# Fitting a nanobody to a chorismate mutase domain-containing protein

The surface this nanobody covers is largely helical, with small and hydrophobic side chains lying among charged ones and loops at its edges. It belongs to a chorismate mutase domain-containing protein from Planctomycetota.

Target: MLCGYNQAPWSCFCPTQPNSKMPRTADQILEESFLDVRAKLLAVAATLDRIDRAAEQTGGLSEAQVNRRAQVDAAIEICVGDGPDRAEKLQRLFSRTYQPEWRTTMHL

Starting nanobody: QVKLQESGGGLVQPGESLTLSCAVSVRVDSLVALGWYRQAPGKQREMVASIFKFGTIAYLDSVKGRFTVSRDNTKNTVKLQMNSLKPEDTAIYYCNAIQLEDVRLYTYWGQGTQVTVSS

The predicted pose of the binder on its target:
């Protein structure tokens, strides 16, 4: 039913089509991205399992892989932590060359 | 800051066993990696064994099958069981930890414990 005759164009709030630039809700993001997140997590888990199975046969990783494996585990730890800066932290972690010493204070 | 204190080194005969232990000042399950390095006179420090936070282990080839690294989350220790010791295992053994702080990995070292296998 039409509102009263005393309308002004901006004061009659008929819903128009949603603005496609409105931010997605958290629910929308999760629904749209769930299968992609699941696939990426499965790929990571499967790779780690393959490494573990191979390491059982060969007696473990070599020293050459210590830094690389430490970065993988650090990345997992960042993802377990609170947001909303997880992705930024990962970019910073992986954009650095491994730095084995902070300071050599414990070295004496 | 992570403090590491080794114990258990000593003089042994070839074929004997030793257990090294390292007391850690933070929860061992909070560290990205824990393990043992060694340095013999005139040689570079080399990784002997490392445990990563999420389960994988690394070993030096020459110690595979003889040495076993383990951690104890209750006692906050990492141990190195060294079996079938050989003269070439003679070295100072250092406890080592890698900690993630924000987005940086920091390495910490203990003071070392001497292991001597008589020739």
């Amino acid at each position: 039913m039409l509102c009263g005759y005393n309308q002004a164009p901006w004061s009659c709030f008929c819903p128009t089509q949603p603005n496609s630039k409105m931010p997605r809700t958290a629910d929308q993001i999760l629904e749209e991205s769930f299968l992609d997140v699941r696939a990426k997590l499965l790929a990571v888990a499967a790779t780690l399992d393959r490494i573990d199975r191979a390491a059982e046969q060969t007696g473990g990783l070599s020293e050459a892989q210590v830094n690389r494996r430490a970065q993988v585990d650090a990345a997992i730890e960042i993802c377990v932590g609170d947001g909303p800066d997880r992705a930024e932290k990962l970019q910073r972690l992986f954009s650095r060359t491994y730095q084995p010493e902070w300071r050599t204070t414990m070295h004496l | 800051q992570v403090k590491l204190q080794e114990s258990g080194g000593g003089l042994v005969q070839p074929g004997e066993s030793l257990t090294l232990s390292c007391a850690v000042s933070v929860r061992v399950d909070s560290l990205v990696a824990l393990g043992w390095y060694r340095q013999a006179p005139g040689k570079q420090r080399e990784m002997v064994a490392s445990i990563f936070k999420f389960g994988t282990i690394a070993y030096l080839d020459s110690v595979k099958g003889r040495f076993t690294v383990s951690r104890d989350n209750t006692k906050n220790t990492v141990k190195l069981q060294m079996n079938s010791l050989k003269p070439e295992d003679t070295a100072i053994y250092y406890c080592n930890a890698i900690q993630l702080e924000d987005v940086r990995l920091y390495t910490y070292w203990g003071q070392g414990t001497q292991v001597t296998v008589s020739s």

All structures here are computed, as is every verdict on whether a mutation helps, harms or preserves binding; nothing is measured. Numbering is sequential along each chain, not an antibody scheme. Each design is compared with its parent, the best design so far, which is initially the starting nanobody.

## Design 1: V32→T/F52→V/Y108→D

In the parent, CDR1's V32 rests on target A70 and A74, CDR2's F52 lies against target V66, R69 and A70, and CDR3's Y108 grazes target M106. Predicted binding is greatly reduced. No reliable pose emerges, though lost hydrophobic coverage around target A70 is a plausible cause.

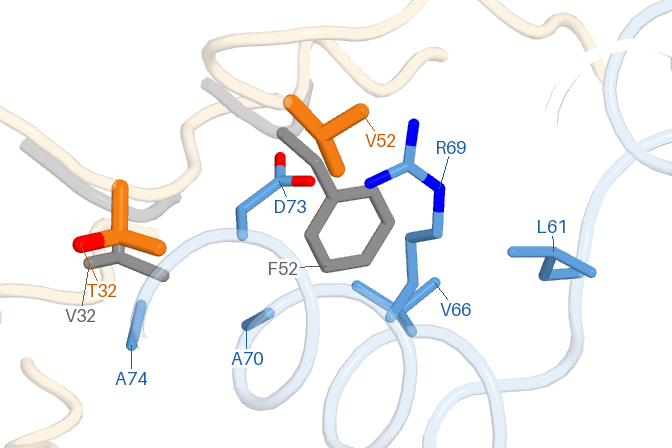
F52→V and V32→T near target V66, R69, A70 and A74, with old side chains gray, new ones orange and target residues blue. Each close-up shows one of several predicted models, with close polar atoms joined by dashes; only those that persist from model to model count as bonds in the text.

## Design 2: F52→L/L100→F

F52 covers target V66, R69 and A70, while CDR3's L100 meets target A74, E77 and I78. This pair is predicted to bind far worse. The model cannot place the binder confidently; both sites stay hydrophobic, so shape may matter.

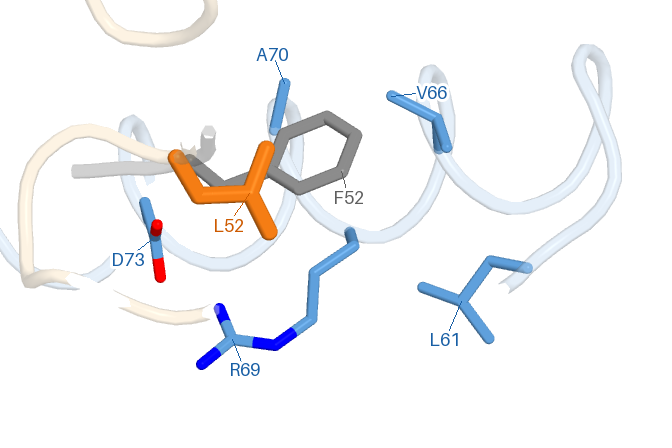
F52→L beside target V66, R69 and A70.

## Design 3: F52→M/Y106→E

F52 changes again, along with CDR3's Y106, which only brushes target W102. The predicted effect is negative. M52 keeps target V66 and R69 but loses A70, and E106 finds no lasting partner. Methionine may cover this patch less fully than a ring.

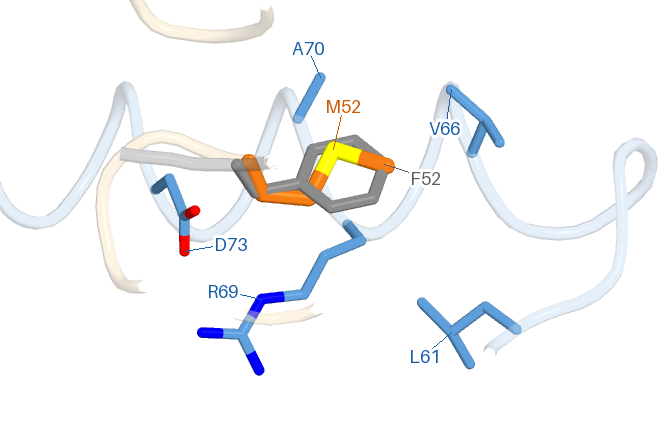
F52→M with target V66, R69 and A70.

## Design 4: F54→G/V103→A

CDR2's F54 packs against target D73 and I76, and CDR3's V103 against target K89 and R92. Together the mutations are expected to reduce affinity. G54 keeps only its backbone hydrogen bond to D73, A103 touches only K89, and binder D102 loses its salt bridge to R92. Trimming both side chains probably sacrifices too much packing.

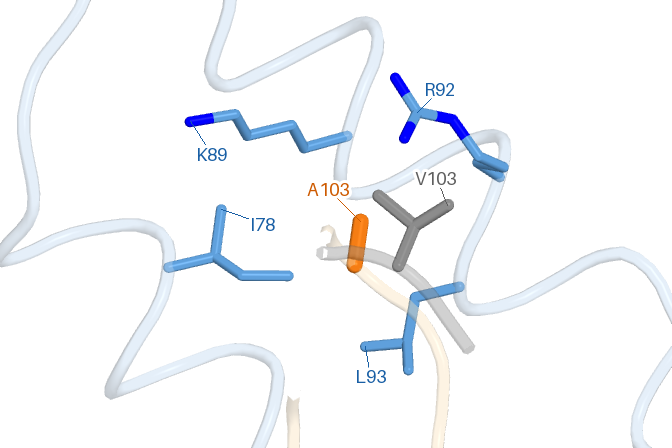
V103→A near target K89 and R92.

## Design 5: F54→W/L105→I

F54 lies on target D73 and I76, and CDR3's L105 on target A70. The design is predicted to bind much more weakly. Without a dependable pose, crowding by the larger ring or the β-branched isoleucine remains a guess.

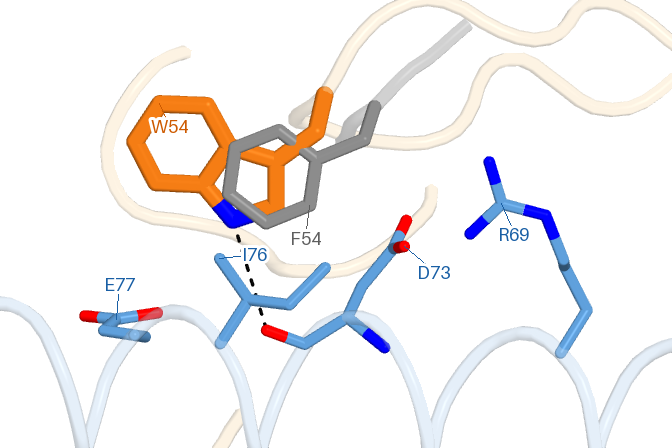
F54→W beside target D73, I76 and E77.

## Design 6: T56→E

CDR2's T56 hydrogen-bonds to target D52 and R69 and touches L61. Predicted binding is reduced. E56 loses those hydrogen bonds and sits against the likewise negative D52, and the pose shifts. Charge repulsion is the likely culprit.

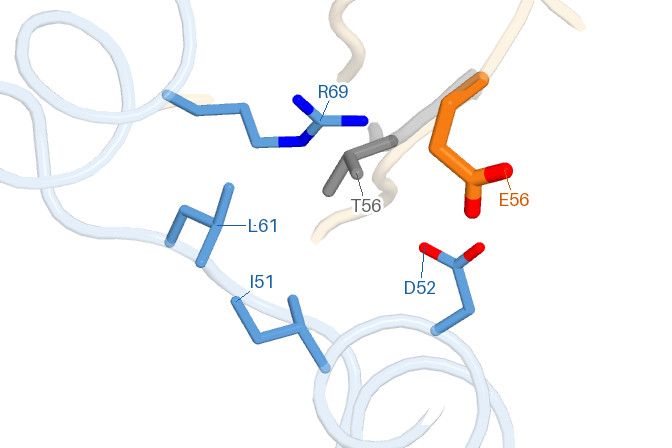
T56→E among target D52, L61 and R69.

## Design 7: F54→H/V103→P/T107→S

F54 contacts target D73 and I76, V103 contacts target K89 and R92, and CDR3's T107 has no regular partner. The predicted effect is strongly negative. No pose is trustworthy, but histidine is more polar than phenylalanine, and proline could distort CDR3.

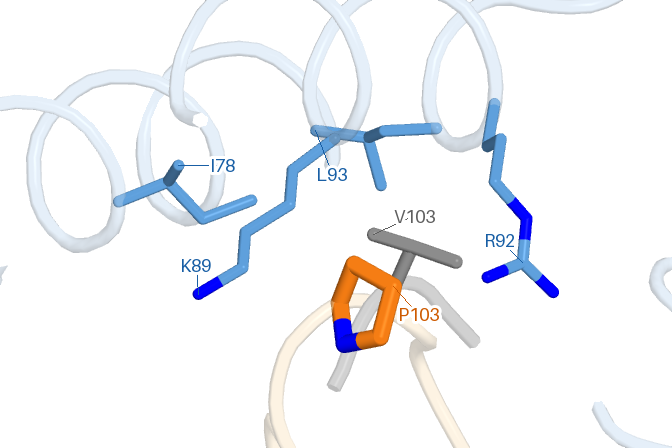
V103→P near target K89, R92 and L93.

## Design 8: D102→Y

Binder D102 forms a salt bridge with target R92. Predicted binding is essentially unchanged, and the parent stays. Y102 hydrogen-bonds to R92 and leans on target K89, apparently compensating for the lost charge pair.

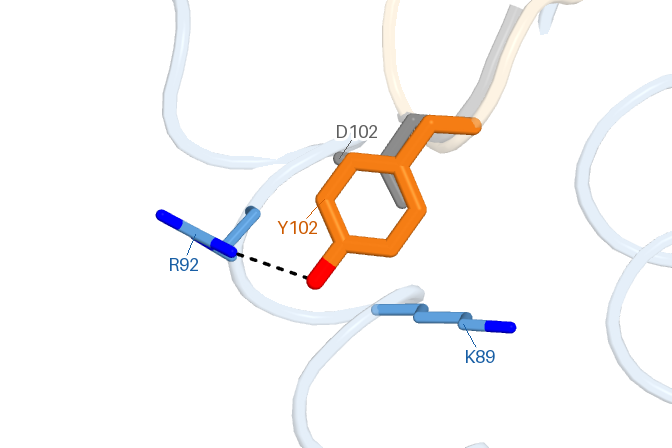
D102→Y with target K89 and R92.

## Design 9: K53→R/T107→I

CDR2's K53 makes a salt bridge to target E77 and a backbone hydrogen bond to D73, while T107 is unengaged. The pair is predicted to bind worse. R53 keeps the salt bridge but loses the D73 bond, and I107 gains packing on target P100 and a backbone bond to target R103. Contacts grow overall, so they do not readily explain the result.

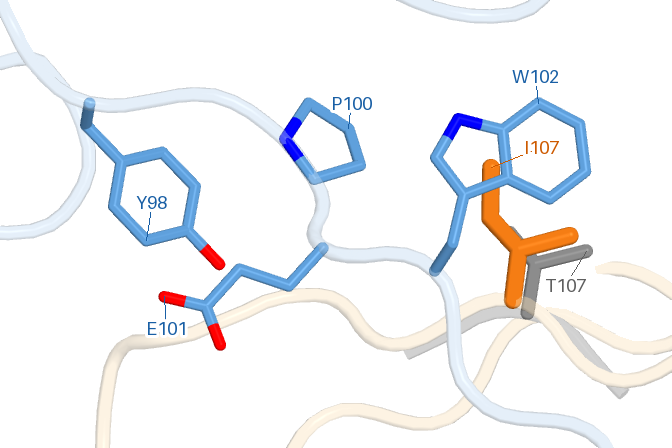
T107→I near target P100, E101 and W102.

## Design 10: K53→R/L100→K

K53 pairs with target E77, and L100 sits over target A74, E77 and I78. Predicted binding is reduced, with no confident pose. Despite the nearby acid, lysine may be a poor cover for alanine and isoleucine, although K53→R could also contribute.

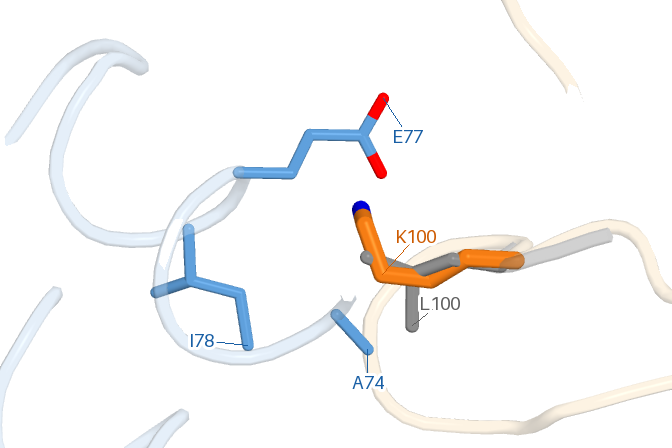
L100→K beside target A74, E77 and I78.

## Design 11: A33→V/T107→N

Neither CDR1's A33 nor T107 touches the target consistently. These mutations are expected to enhance affinity, and the design becomes the parent. V33 reaches target A70 and N107 meets target W102, while binder V32 loses A74 and T56 loses its bond to D52. Either newly engaged position could account for the gain.

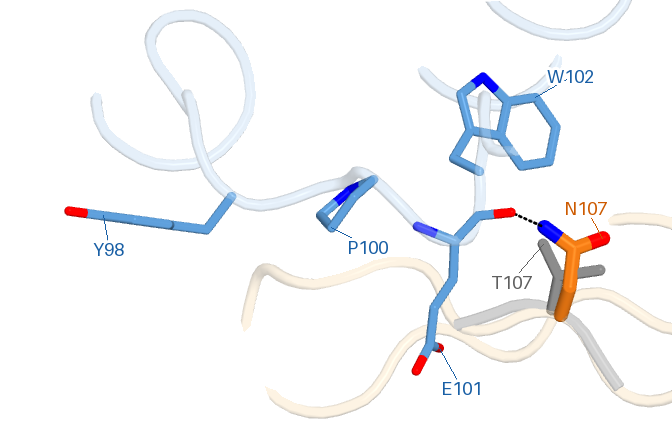
T107→N near target P100 and W102.

## Design 12: V32→K/N107→Q

V32 now touches target A70, and N107 touches target W102. The predicted effect is sharply negative. The binder has no convincing placement; a long, charged lysine plausibly suits the small nonpolar patch poorly.

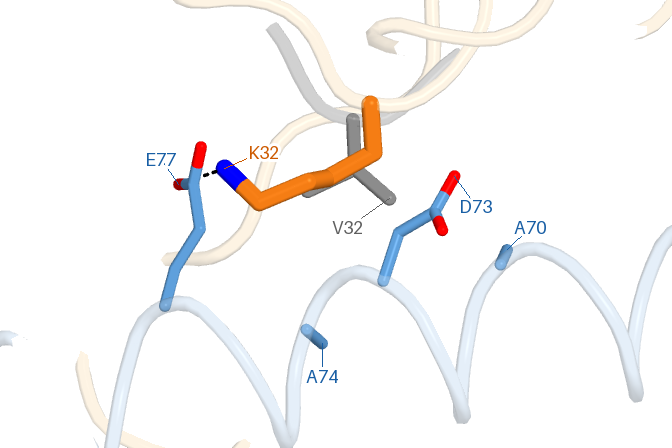
V32→K near target A70, D73 and A74.

## Design 13: F52→L/V103→I/N107→H

Here F52 contacts target L61, V66 and R69, V103 contacts target K89 and R92, and N107 contacts target W102. The combination is predicted to bind far more weakly and yields no reliable pose. Every replacement of F52 accompanies a predicted loss, suggesting its ring matters, though none is made alone.

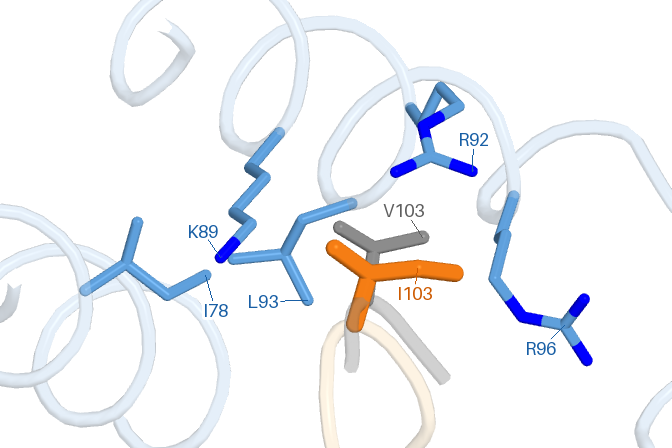
V103→I with target K89, R92 and L93.

## Design 14: A58→Y

CDR2's A58 touches only target L61. The mutant is predicted to bind more tightly and takes over as parent. Y58 packs against target I51, A55 and L61 and hydrogen-bonds to D52 and R69. The pose shifts, bringing framework Y37 and R45 onto target E63. Tyrosine seems well matched to this mixed site, offering a ring to the hydrophobic residues and a hydroxyl to the charged ones.

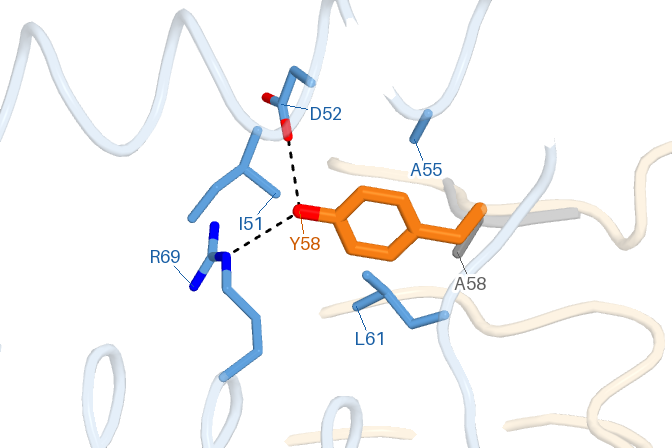
A58→Y among target I51, D52, A55, L61 and R69, with the old binder laid onto the new pose.

## Design 15: Y58→L/V103→I/Y108→K

Y58 holds the site just described, V103 rests on target K89 and R92, and Y108 has no steady partner. Predicted binding falls steeply. L58 retains target A55 and L61 but loses I51 and both hydrogen bonds. I103 keeps the same partners, K108 finds none, and binder D102 loses its salt bridge. Removing the tyrosine is the likeliest cause.

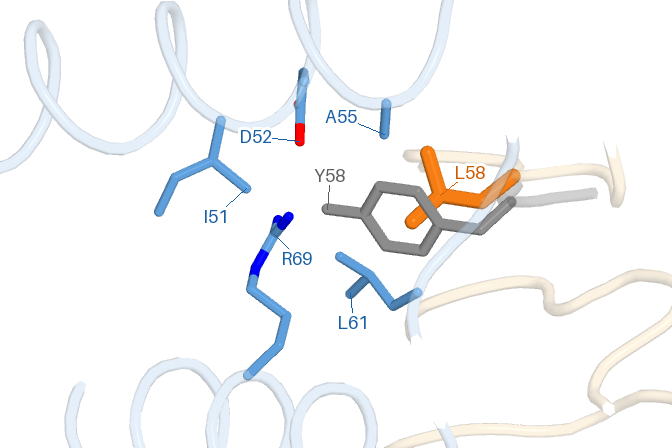
Y58→L with target I51, D52, A55, L61 and R69.

## Design 16: R104→Y/L105→G/Y108→F

CDR3's R104 lies against the similarly charged target R96, L105 covers target A70, Q71 and A74, and Y108 is free. This design is predicted to bind worse. Y104 still packs on R96, but G105 and F108 make no lasting contact. Losing the leucine probably outweighs any relief from repulsion.

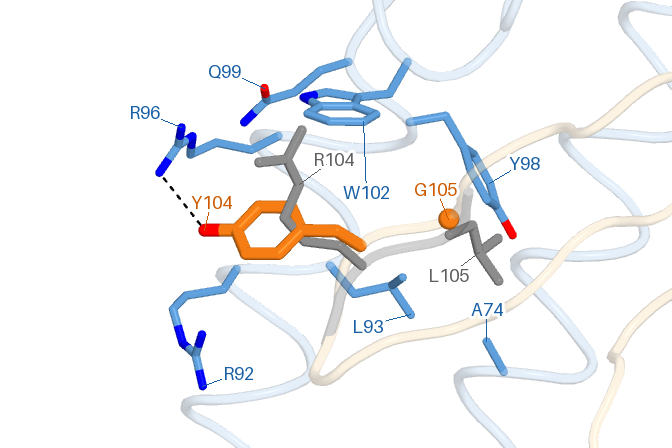
L105→G and R104→Y near target A74, L93 and R96.

## Design 17: V32→I/L34→V/V103→A

V32 touches target A70, CDR1's L34 has no steady contact, and V103 meets target K89 and R92. Predicted binding is improved, and all three mutations are kept. I32 spans target A70 and A74, while V34 stays out of contact. A103 retains K89 and R92 and adds a backbone hydrogen bond to target L93, and binder R104 no longer has its charge close to R96. Closer seating of the loops may explain the gain, but V103→A also appears in design 4, so it earns no individual credit.

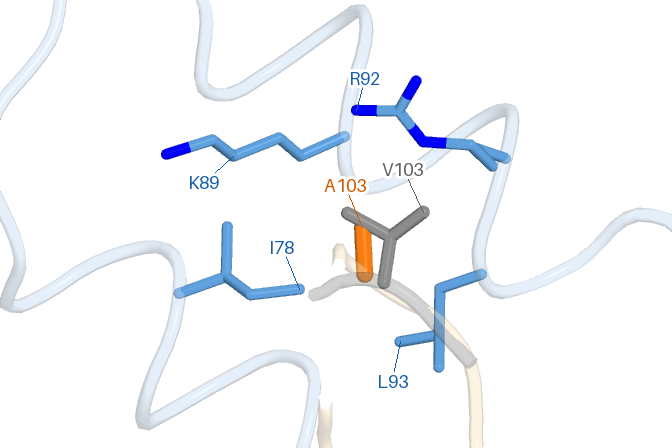
V103→A beside target K89, R92 and L93.

## The resulting nanobody

Design 17 is the best overall, carrying V32→I/A33→V/L34→V/A58→Y/V103→A/T107→N. It is predicted to bind far better than the starting nanobody, with a confidently modelled interface.

Final sequence: QVKLQESGGGLVQPGESLTLSCAVSVRVDSLIVVGWYRQAPGKQREMVASIFKFGTIYYLDSVKGRFTVSRDNTKNTVKLQMNSLKPEDTAIYYCNAIQLEDARLYNYWGQGTQVTVSS

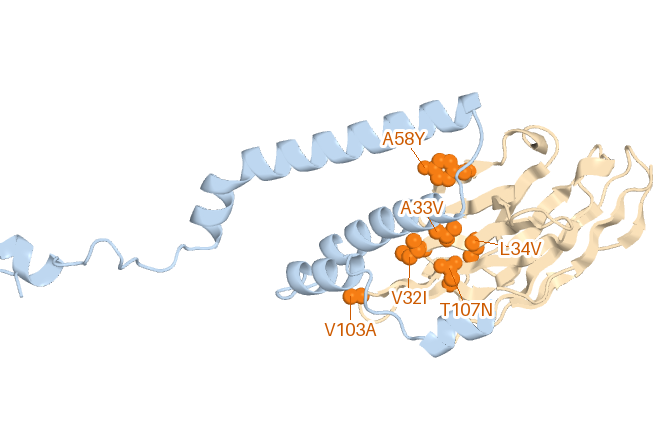
The final complex, with the target pale blue, the binder pale orange and side chains that differ from the start as orange spheres.

## What this target wants from a binder

The predictions favor hydrophobic cover over target A70, A74 and I78, supplied by binder I32, V33, F52, L100 and L105. The clearest single gain is tyrosine at binder position 58, which combines packing on target I51, A55 and L61 with hydrogen bonds to D52 and R69.

Around this core, the models favor keeping binder F54 on target D73 and the salt bridges from binder K53 to target E77 and binder R45 to target E63. Binder position 102 tolerates aspartate or tyrosine near target R92. Alanine at 103 and asparagine at 107, which ends up hydrogen-bonded to target N67, fit the best design, though neither is tested alone.

The predictions disfavor an acid at binder position 56, beside target D52. Less directly, since these mutations come in combinations, they argue against replacing the rings at 52, 54 and 58, placing lysine at 32 or 100, or stripping the side chain from 105.